Nanobody variants against a pyruvate/ketoisovalerate oxidoreductase domain protein

The target is a pyruvate/ketoisovalerate oxidoreductase catalytic domain-containing protein from the Bacteroidota/Chlorobiota group.

Target sequence: MNQNMKILVAGVGGQGIVYLTNILVEAAILSDIPVSVSEIHGLSQRGGVVTSGIGLGKHNTGFIGKANVDLLFGLEPLETQRCITHLHKNSSVIFGNYKIAPYVVNAEMAVYPDMSVLATYLGEQCNEVVYIDEYPSDIDAVLYNVFLLGRATHMKMFPFSSAIIVTAIRNTVLEYHLEKTLAVFHRGVNYKAEFQSV

Starting nanobody, numbered sequentially along the chain: QVQLVESGGGSAQPGGSLRLSCAVSGSGFTIQQMGWFRQAPGKQRELVARIRVEDGRINYADSVKGRFTISRDNGWNTVYLQSNSLKPEDSAVYYCNVKVKDDPTGITFYYWGQGTQVTVSS

Predicted structure:
Amino acid sequence: MNQNMKILVAGVGGQGIVYLTNILVEAAILSDIPVSVSEIHGLSQRGGVVTSGIGLGKHNTGFIGKANVDLLFGLEPLETQRCITHLHKNSSVIFGNYKIAPYVVNAEMAVYPDMSVLATYLGEQCNEVVYIDEYPSDIDAVLYNVFLLGRATHMKMFPFSSAIIVTAIRNTVLEYHLEKTLAVFHRGVNYKAEFQSV
Amino acid sequence: QVQLVESGGGSAQPGGSLRLSCAVSGSGFTIQQMGWFRQAPGKQRELVARIRVEDGRINYADSVKGRFTISRDNGWNTVYLQSNSLKPEDSAVYYCNVKVKDDPTGITFYYWGQGTQVTVSS
């Protein structure tokens, strides 16, 4: 398990950035790994906190700078693209194709990335890239972050077992949401195992 | 700069009670969450109870619901765990855990107490 790493969760308001961050922090707490969090304002602000930097390890803060992110969770493609300067050749990225057009795109001041071009670029520049071009149609969009988390448990850089993440979900998610959240997490975990039979 | 002092551990008979406390001292931070974890020898550390300062929302582990009560002193940054109807399986080292936001930097940190032993005879 990697005990010294920096994780960035990036997206837009309403995508559960804080929710995913709380699960990852709880996993670190349960694993007795020192953890800190910083919220990045002004870089990706669209309706509140849109990015969270998570520092794992005693001397590793949540500060996010140039080329210092080891694992990026990109909840939204444009915000994922905006994080490229934080990545390095050994970084890992997981992101999904769920677009929430920001004001800048709606006002034609910015352009959405082409998903295949972005994924190809990241694959050439980073160690490992996992992307979801289309989420399962029966999963509610508010749970796409949890589906990505389930997918992330198979990535080489991911520091927590699926069992630790299940406990973290039980500790942080409200009781009436818990059963659905765990089901979607397990869908993400089993997706890679189900499709790697060749 | 943030210091946590735990007290109230010790020995109890089955069915007995203990009250744990954790006082947080220091300056330059905002407490956002306070709670208790426990760890028995050879077992993984587990959540016991947690209170969110903003709205008072409380989480309990299923194993302690109805028996343990978490509460907070409004003026002194102290969290308590009233542990009633104690069972031998409650025996563990109990750790205070506090989520704080560092006021100058805005960075959130998580601090642990040194731990206090609770022993319930079998």

All structures and binding outcomes here are predictions from modeled complexes, not measurements.

1. R57Q/N59D changes CDR2 of the starting design, where R57 rests against target L174 and N59 grazes target N171. Against the target, this form is predicted to perform far worse than the starting design. The model cannot place it reliably. Losing a positive charge and adding a negative one may be unwelcome near an acidic stretch of the target, but the two replacements cannot be judged separately.

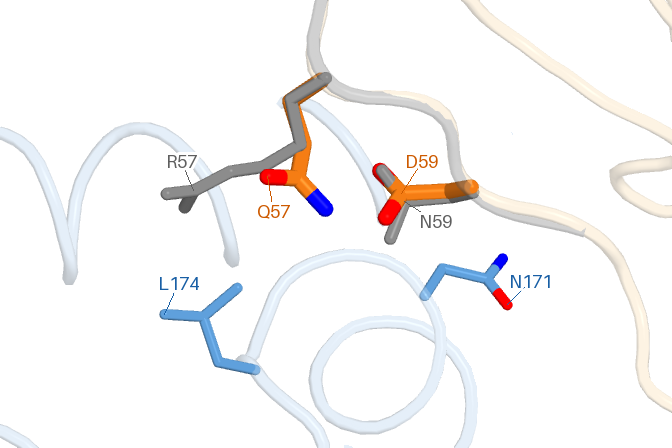
R57Q/N59D overlaid on the earlier pose near target N171 and L174, with old side chains gray, new ones orange and target residues blue. Here and below, any dashes link polar atoms that lie close in one sampled model; the text counts only contacts that most of the models share.

2. Y110I replaces a CDR3 tyrosine that lies against target V25, I29 and V35. Under this variant, the predicted interaction is strongly disfavored, and no dependable pose emerges. Isoleucine is hydrophobic too, so nonpolar character alone seems insufficient. This patch probably needs the reach and broad face of the ring.

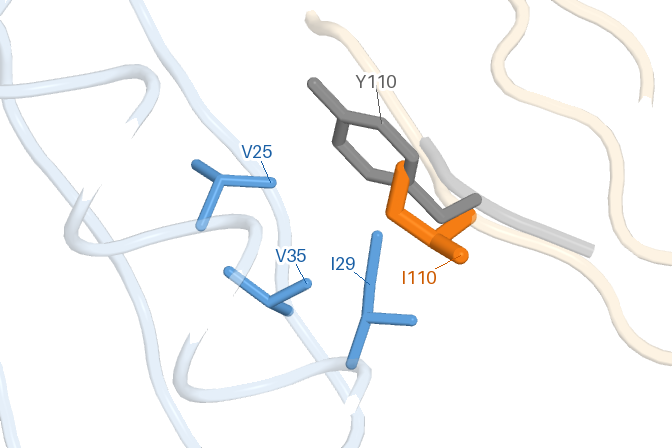
Y110I beside target V25, I29 and V35.

3. R50L/I107L alters binder R50 in CDR2, which forms a salt bridge with target E26, and I107 in CDR3, which brushes target S36, V37 and S38. Modeling suggests that the binder loses much of its affinity, and its placement becomes uncertain. Leucine cannot pair with a carboxylate, which makes the missing salt bridge my first suspect, although either replacement could contribute.

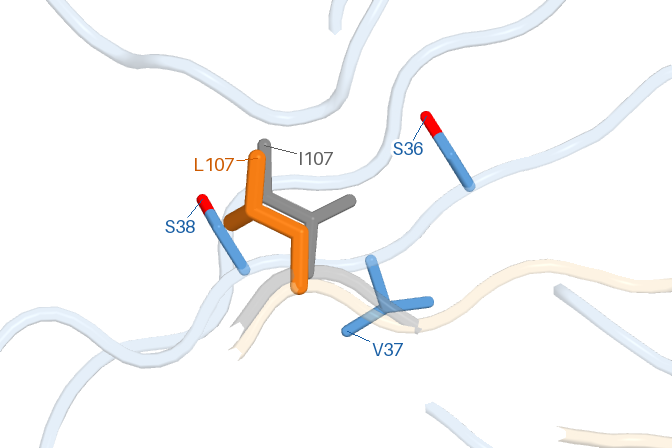
I107L overlaid on the earlier pose near target S36, V37 and S38.

4. R50K keeps the positive charge on the binder residue that pairs with target E26. If it is introduced, the computed verdict is severe impairment, with no trustworthy binding mode. Charge alone evidently does not suffice. Arginine reaches farther than lysine and offers a flat array of hydrogen bond donors, and I suspect the site depends on that geometry.

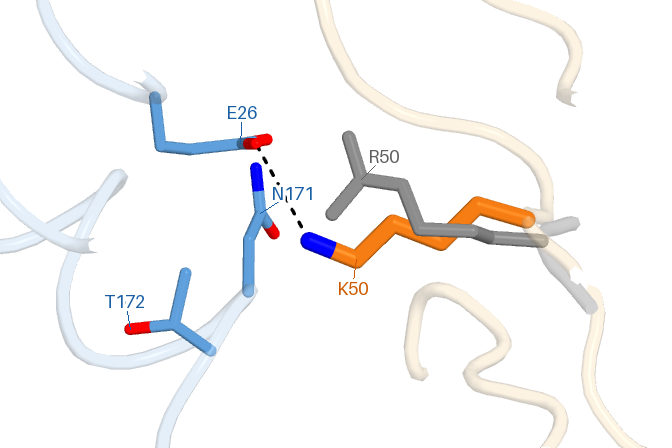
R50K near target E26, N171 and T172.

5. I107L now comes alone, at the binder position that lightly touches target S36, V37 and S38. This form is predicted to perform worse than the starting design. The leucine settles against target S38 and T61, so closer contact here brings no benefit. The contacts do not explain the loss, though isoleucine's branching near the backbone may help shape CDR3.

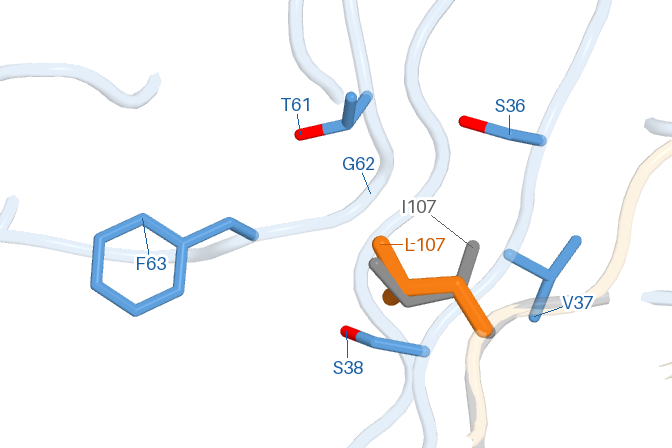
I107L with target residues S36 to S38 and T61 to F63.

6. N97K changes the base of CDR3, where the asparagine only just reaches target I29. The modeled interaction is heavily disfavored, and the complex has no well-defined arrangement. A plausible reason is that lysine brings a charge, costly to strip of water, to where binder F37, Y110 and W112 gather around the nonpolar target I29.

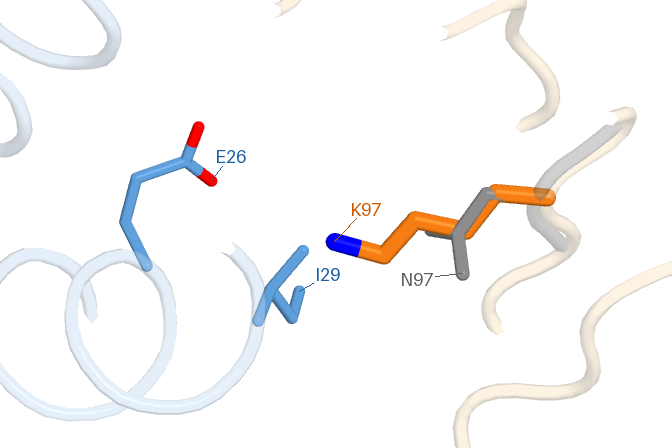
N97K overlaid on the earlier pose near target E26 and I29.

7. T108Y replaces a CDR3 threonine whose backbone hydrogen bonds to the backbone of target V37. Modeling suggests that the binder gains affinity, and this variant becomes the current lead. The backbone bond survives, and the tyrosine now lies against target V37 and E39. Elsewhere, binder K65 picks up a salt bridge with target E175. The ring probably helps by covering more of the target strand while leaving the main-chain pairing intact.

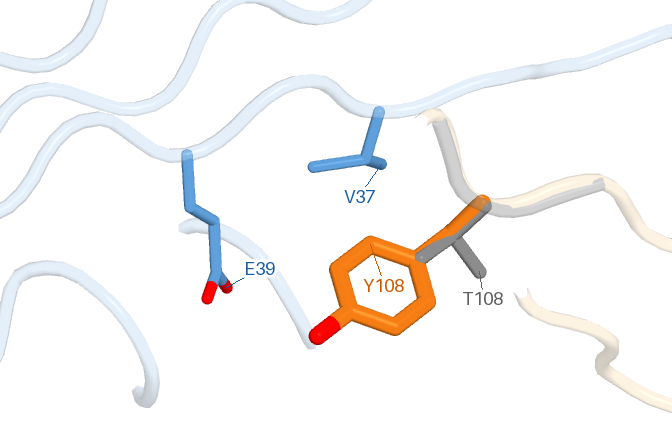
T108Y beside target V37 and E39.

8. Y108N/Y110T puts small polar residues in place of two tyrosines of the current lead: Y108, against target V37 and E39, and Y110, against target V25, I29 and V35. The predicted verdict is a large impairment, and the model finds no convincing fit. Both rings presumably supply surface that asparagine and threonine cannot. Since Y110I alone is so damaging, this says little about position 108 itself.

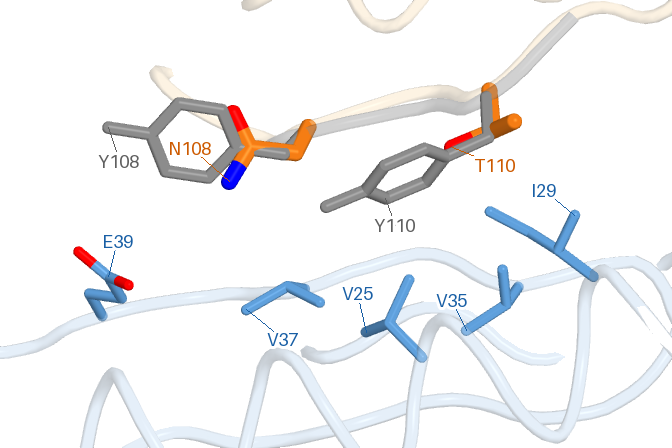
Y108N/Y110T overlaid on the earlier pose near target V25, I29, V35, V37 and E39.

9. K99I/Y108I changes binder K99, a CDR3 residue with no lasting target contact, along with the tyrosine that covers target V37 and E39. This form is expected to perform far worse than the current lead, and its pose is unresolved. Isoleucine may cover the strand poorly, but the starting design docks with only a threonine there, so an effect of K99I on the loop is also plausible.

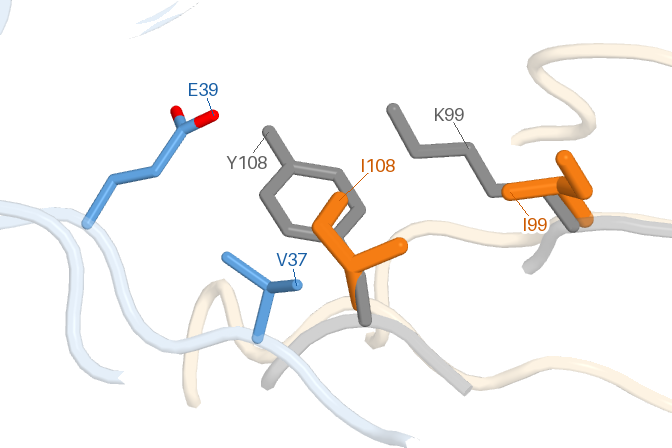
K99I/Y108I, with target V37 and E39.

10. I107N introduces an amide where the lead's isoleucine skims target S36, V37, S38 and T61. Under this variant, the predicted interaction is disfavored. The asparagine contacts target S38 and hydrogen bonds to it. Binder R45 gains packing against target D32, while binder K65 loses its salt bridge with target E175. An exposed hydrogen bond often just replaces one to water, so it may not repay the loss of isoleucine's shape.

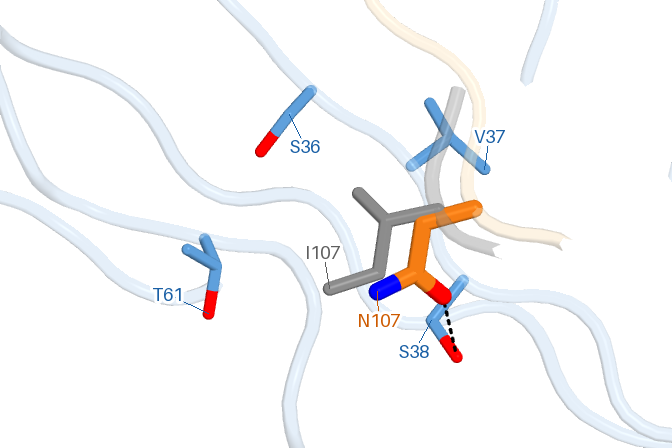
I107N near target S36, V37, S38 and T61.

11. R57Q/Y110D replaces the binder arginine next to target L174 and the tyrosine over target V25, I29 and V35. Modeling suggests a steep loss of affinity relative to the current lead, with no credible docking. Aspartate would remove the ring and set a charge against hydrophobic side chains. That could be enough by itself, leaving the role of R57Q unknown.

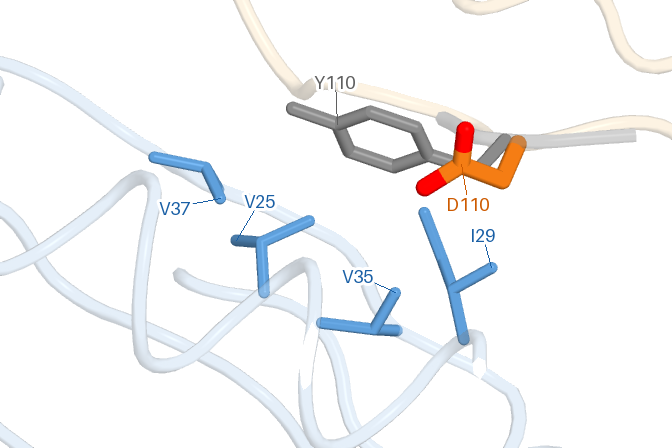
Y110D overlaid on the earlier pose near target V25, I29, V35 and V37.

12. I107Q puts a longer amide at the binder position that glances off target S36, V37, S38 and T61. The computed verdict is severe impairment. The glutamine rests against target S38, and the salt bridge from binder K65 to target E175 is lost. These contacts hardly account for so large a drop. Leucine, asparagine and glutamine all lack isoleucine's beta branch, which again suggests a role in loop shape.

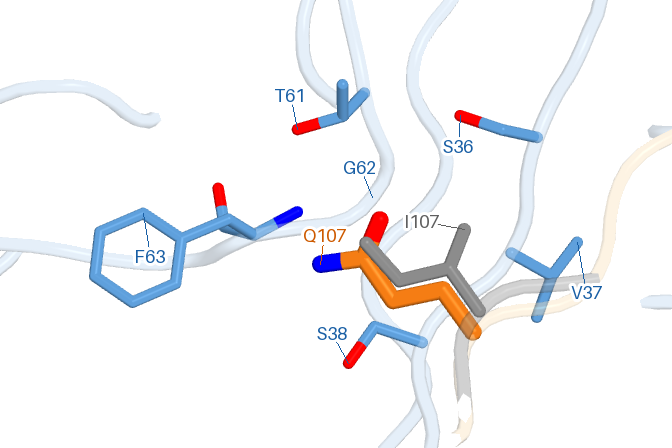
I107Q with target residues S36 to S38 and T61 to F63.

13. R50K returns, this time on the lead carrying Y108, again at the binder's salt bridge with target E26. This form is predicted to perform far worse than the current lead and cannot be positioned with any certainty. The added CDR3 contact apparently does not make up for the guanidinium group.

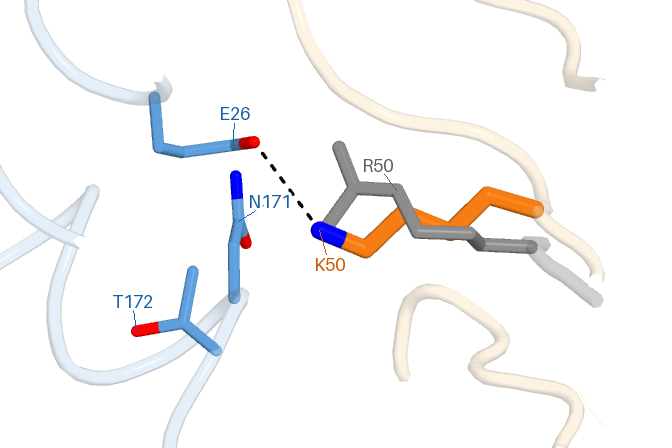
R50K beside target E26, N171 and T172.

14. N59D/Y110E places acids at binder N59, on the fringe of target N171, and Y110, on target V25, I29 and V35. The modeled interaction is strongly disfavored, and no reliable complex results. Glutamate is longer than aspartate but probably just as ill suited to a nonpolar patch with target E26 nearby. The share due to N59D cannot be separated out.

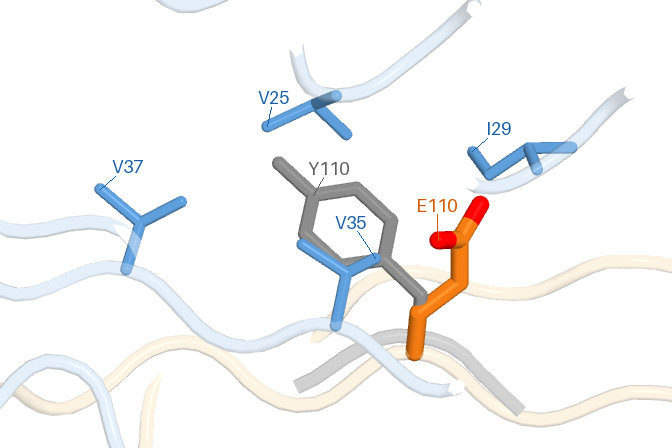
Y110E overlaid on the earlier pose near target V25, I29, V35 and V37.

15. R57L/N97F puts hydrophobic residues at binder R57, which leans on target L174, and N97, which is in marginal contact with target I29. Modeling suggests a large gain in affinity, and this variant becomes the current lead. Yet neither new side chain holds a steady contact with the target. Instead, binder F37 and R45 now meet target L30, and R45 hydrogen bonds to the backbone of target I29. Binder K65 loses its salt bridge with target E175, and Y108 no longer packs against target V37. The benefit looks indirect: F97 might fill space among the binder's aromatic residues and reseat the framework on the target helix. Neither replacement is tested alone, so the credit belongs to the pair.

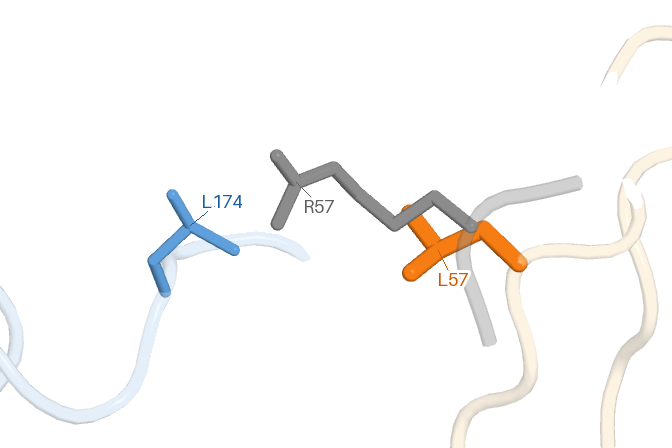
R57L near target L174.

16. I107L/Y110D changes CDR3 of this lead. Binder I107 lightly touches target S36, V37, S38 and T61, while Y110 covers target V25, I29 and V35 and shares a backbone hydrogen bond with V35. The predicted verdict is a large impairment, with no settled pose. I107L is already unfavorable alone, and a carboxylate on the hydrophobic patch probably adds to the damage.

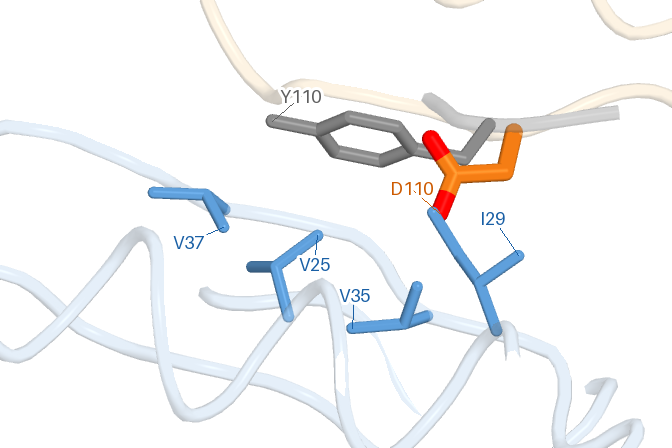
Y110D overlaid on the preceding lead's pose near target V25, I29, V35 and V37.

The best design overall comes from variant 15 and carries R57L/N97F/T108Y. It is predicted to bind far better than the starting design, and its interface is modeled with confidence.

Final sequence: QVQLVESGGGSAQPGGSLRLSCAVSGSGFTIQQMGWFRQAPGKQRELVARIRVEDGLINYADSVKGRFTISRDNGWNTVYLQSNSLKPEDSAVYYCFVKVKDDPTGIYFYYWGQGTQVTVSS

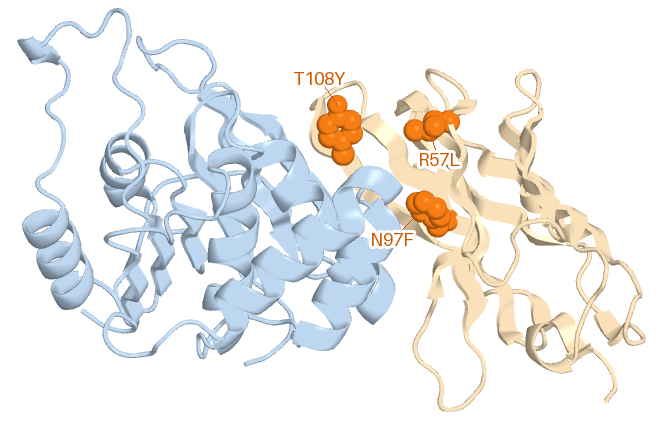
The final complex, with the target pale blue, the binder pale orange and the side chains that differ from the start as orange spheres.

The predictions favor a binder that covers the target helix around I29 with aromatic side chains and pairs its CDR3 backbone with the neighboring strand. Binder Y110 is central, lying over target V25, I29 and V35, and every variant that replaces it fares far worse. Binder Y108 adds a ring against target E39 while its backbone pairs with target V37, and binder F109 rests on target S36. Arginine is favored at binder position 50, where it forms a salt bridge with target E26 and hydrogen bonds to the backbone of target N171.

The framework supplies much of the remaining modeled interface, although none of these positions is varied. Binder F37 and W112 flank target I29, binder Q44 and R45 hydrogen bond to the target helix backbone, R45 pairs with target D32, and binder L47 meets target N171. At the margins, the predictions favor keeping binder I107 and combining L57 with F97.

What they disfavor is a small, aliphatic or acidic residue at binder position 110, lysine at 50 or 97, and leucine or an amide at 107. A new contact is no guarantee of predicted improvement, as position 107 shows, and the salt bridge from binder K65 to target E175 appears dispensable, since the best design does without it.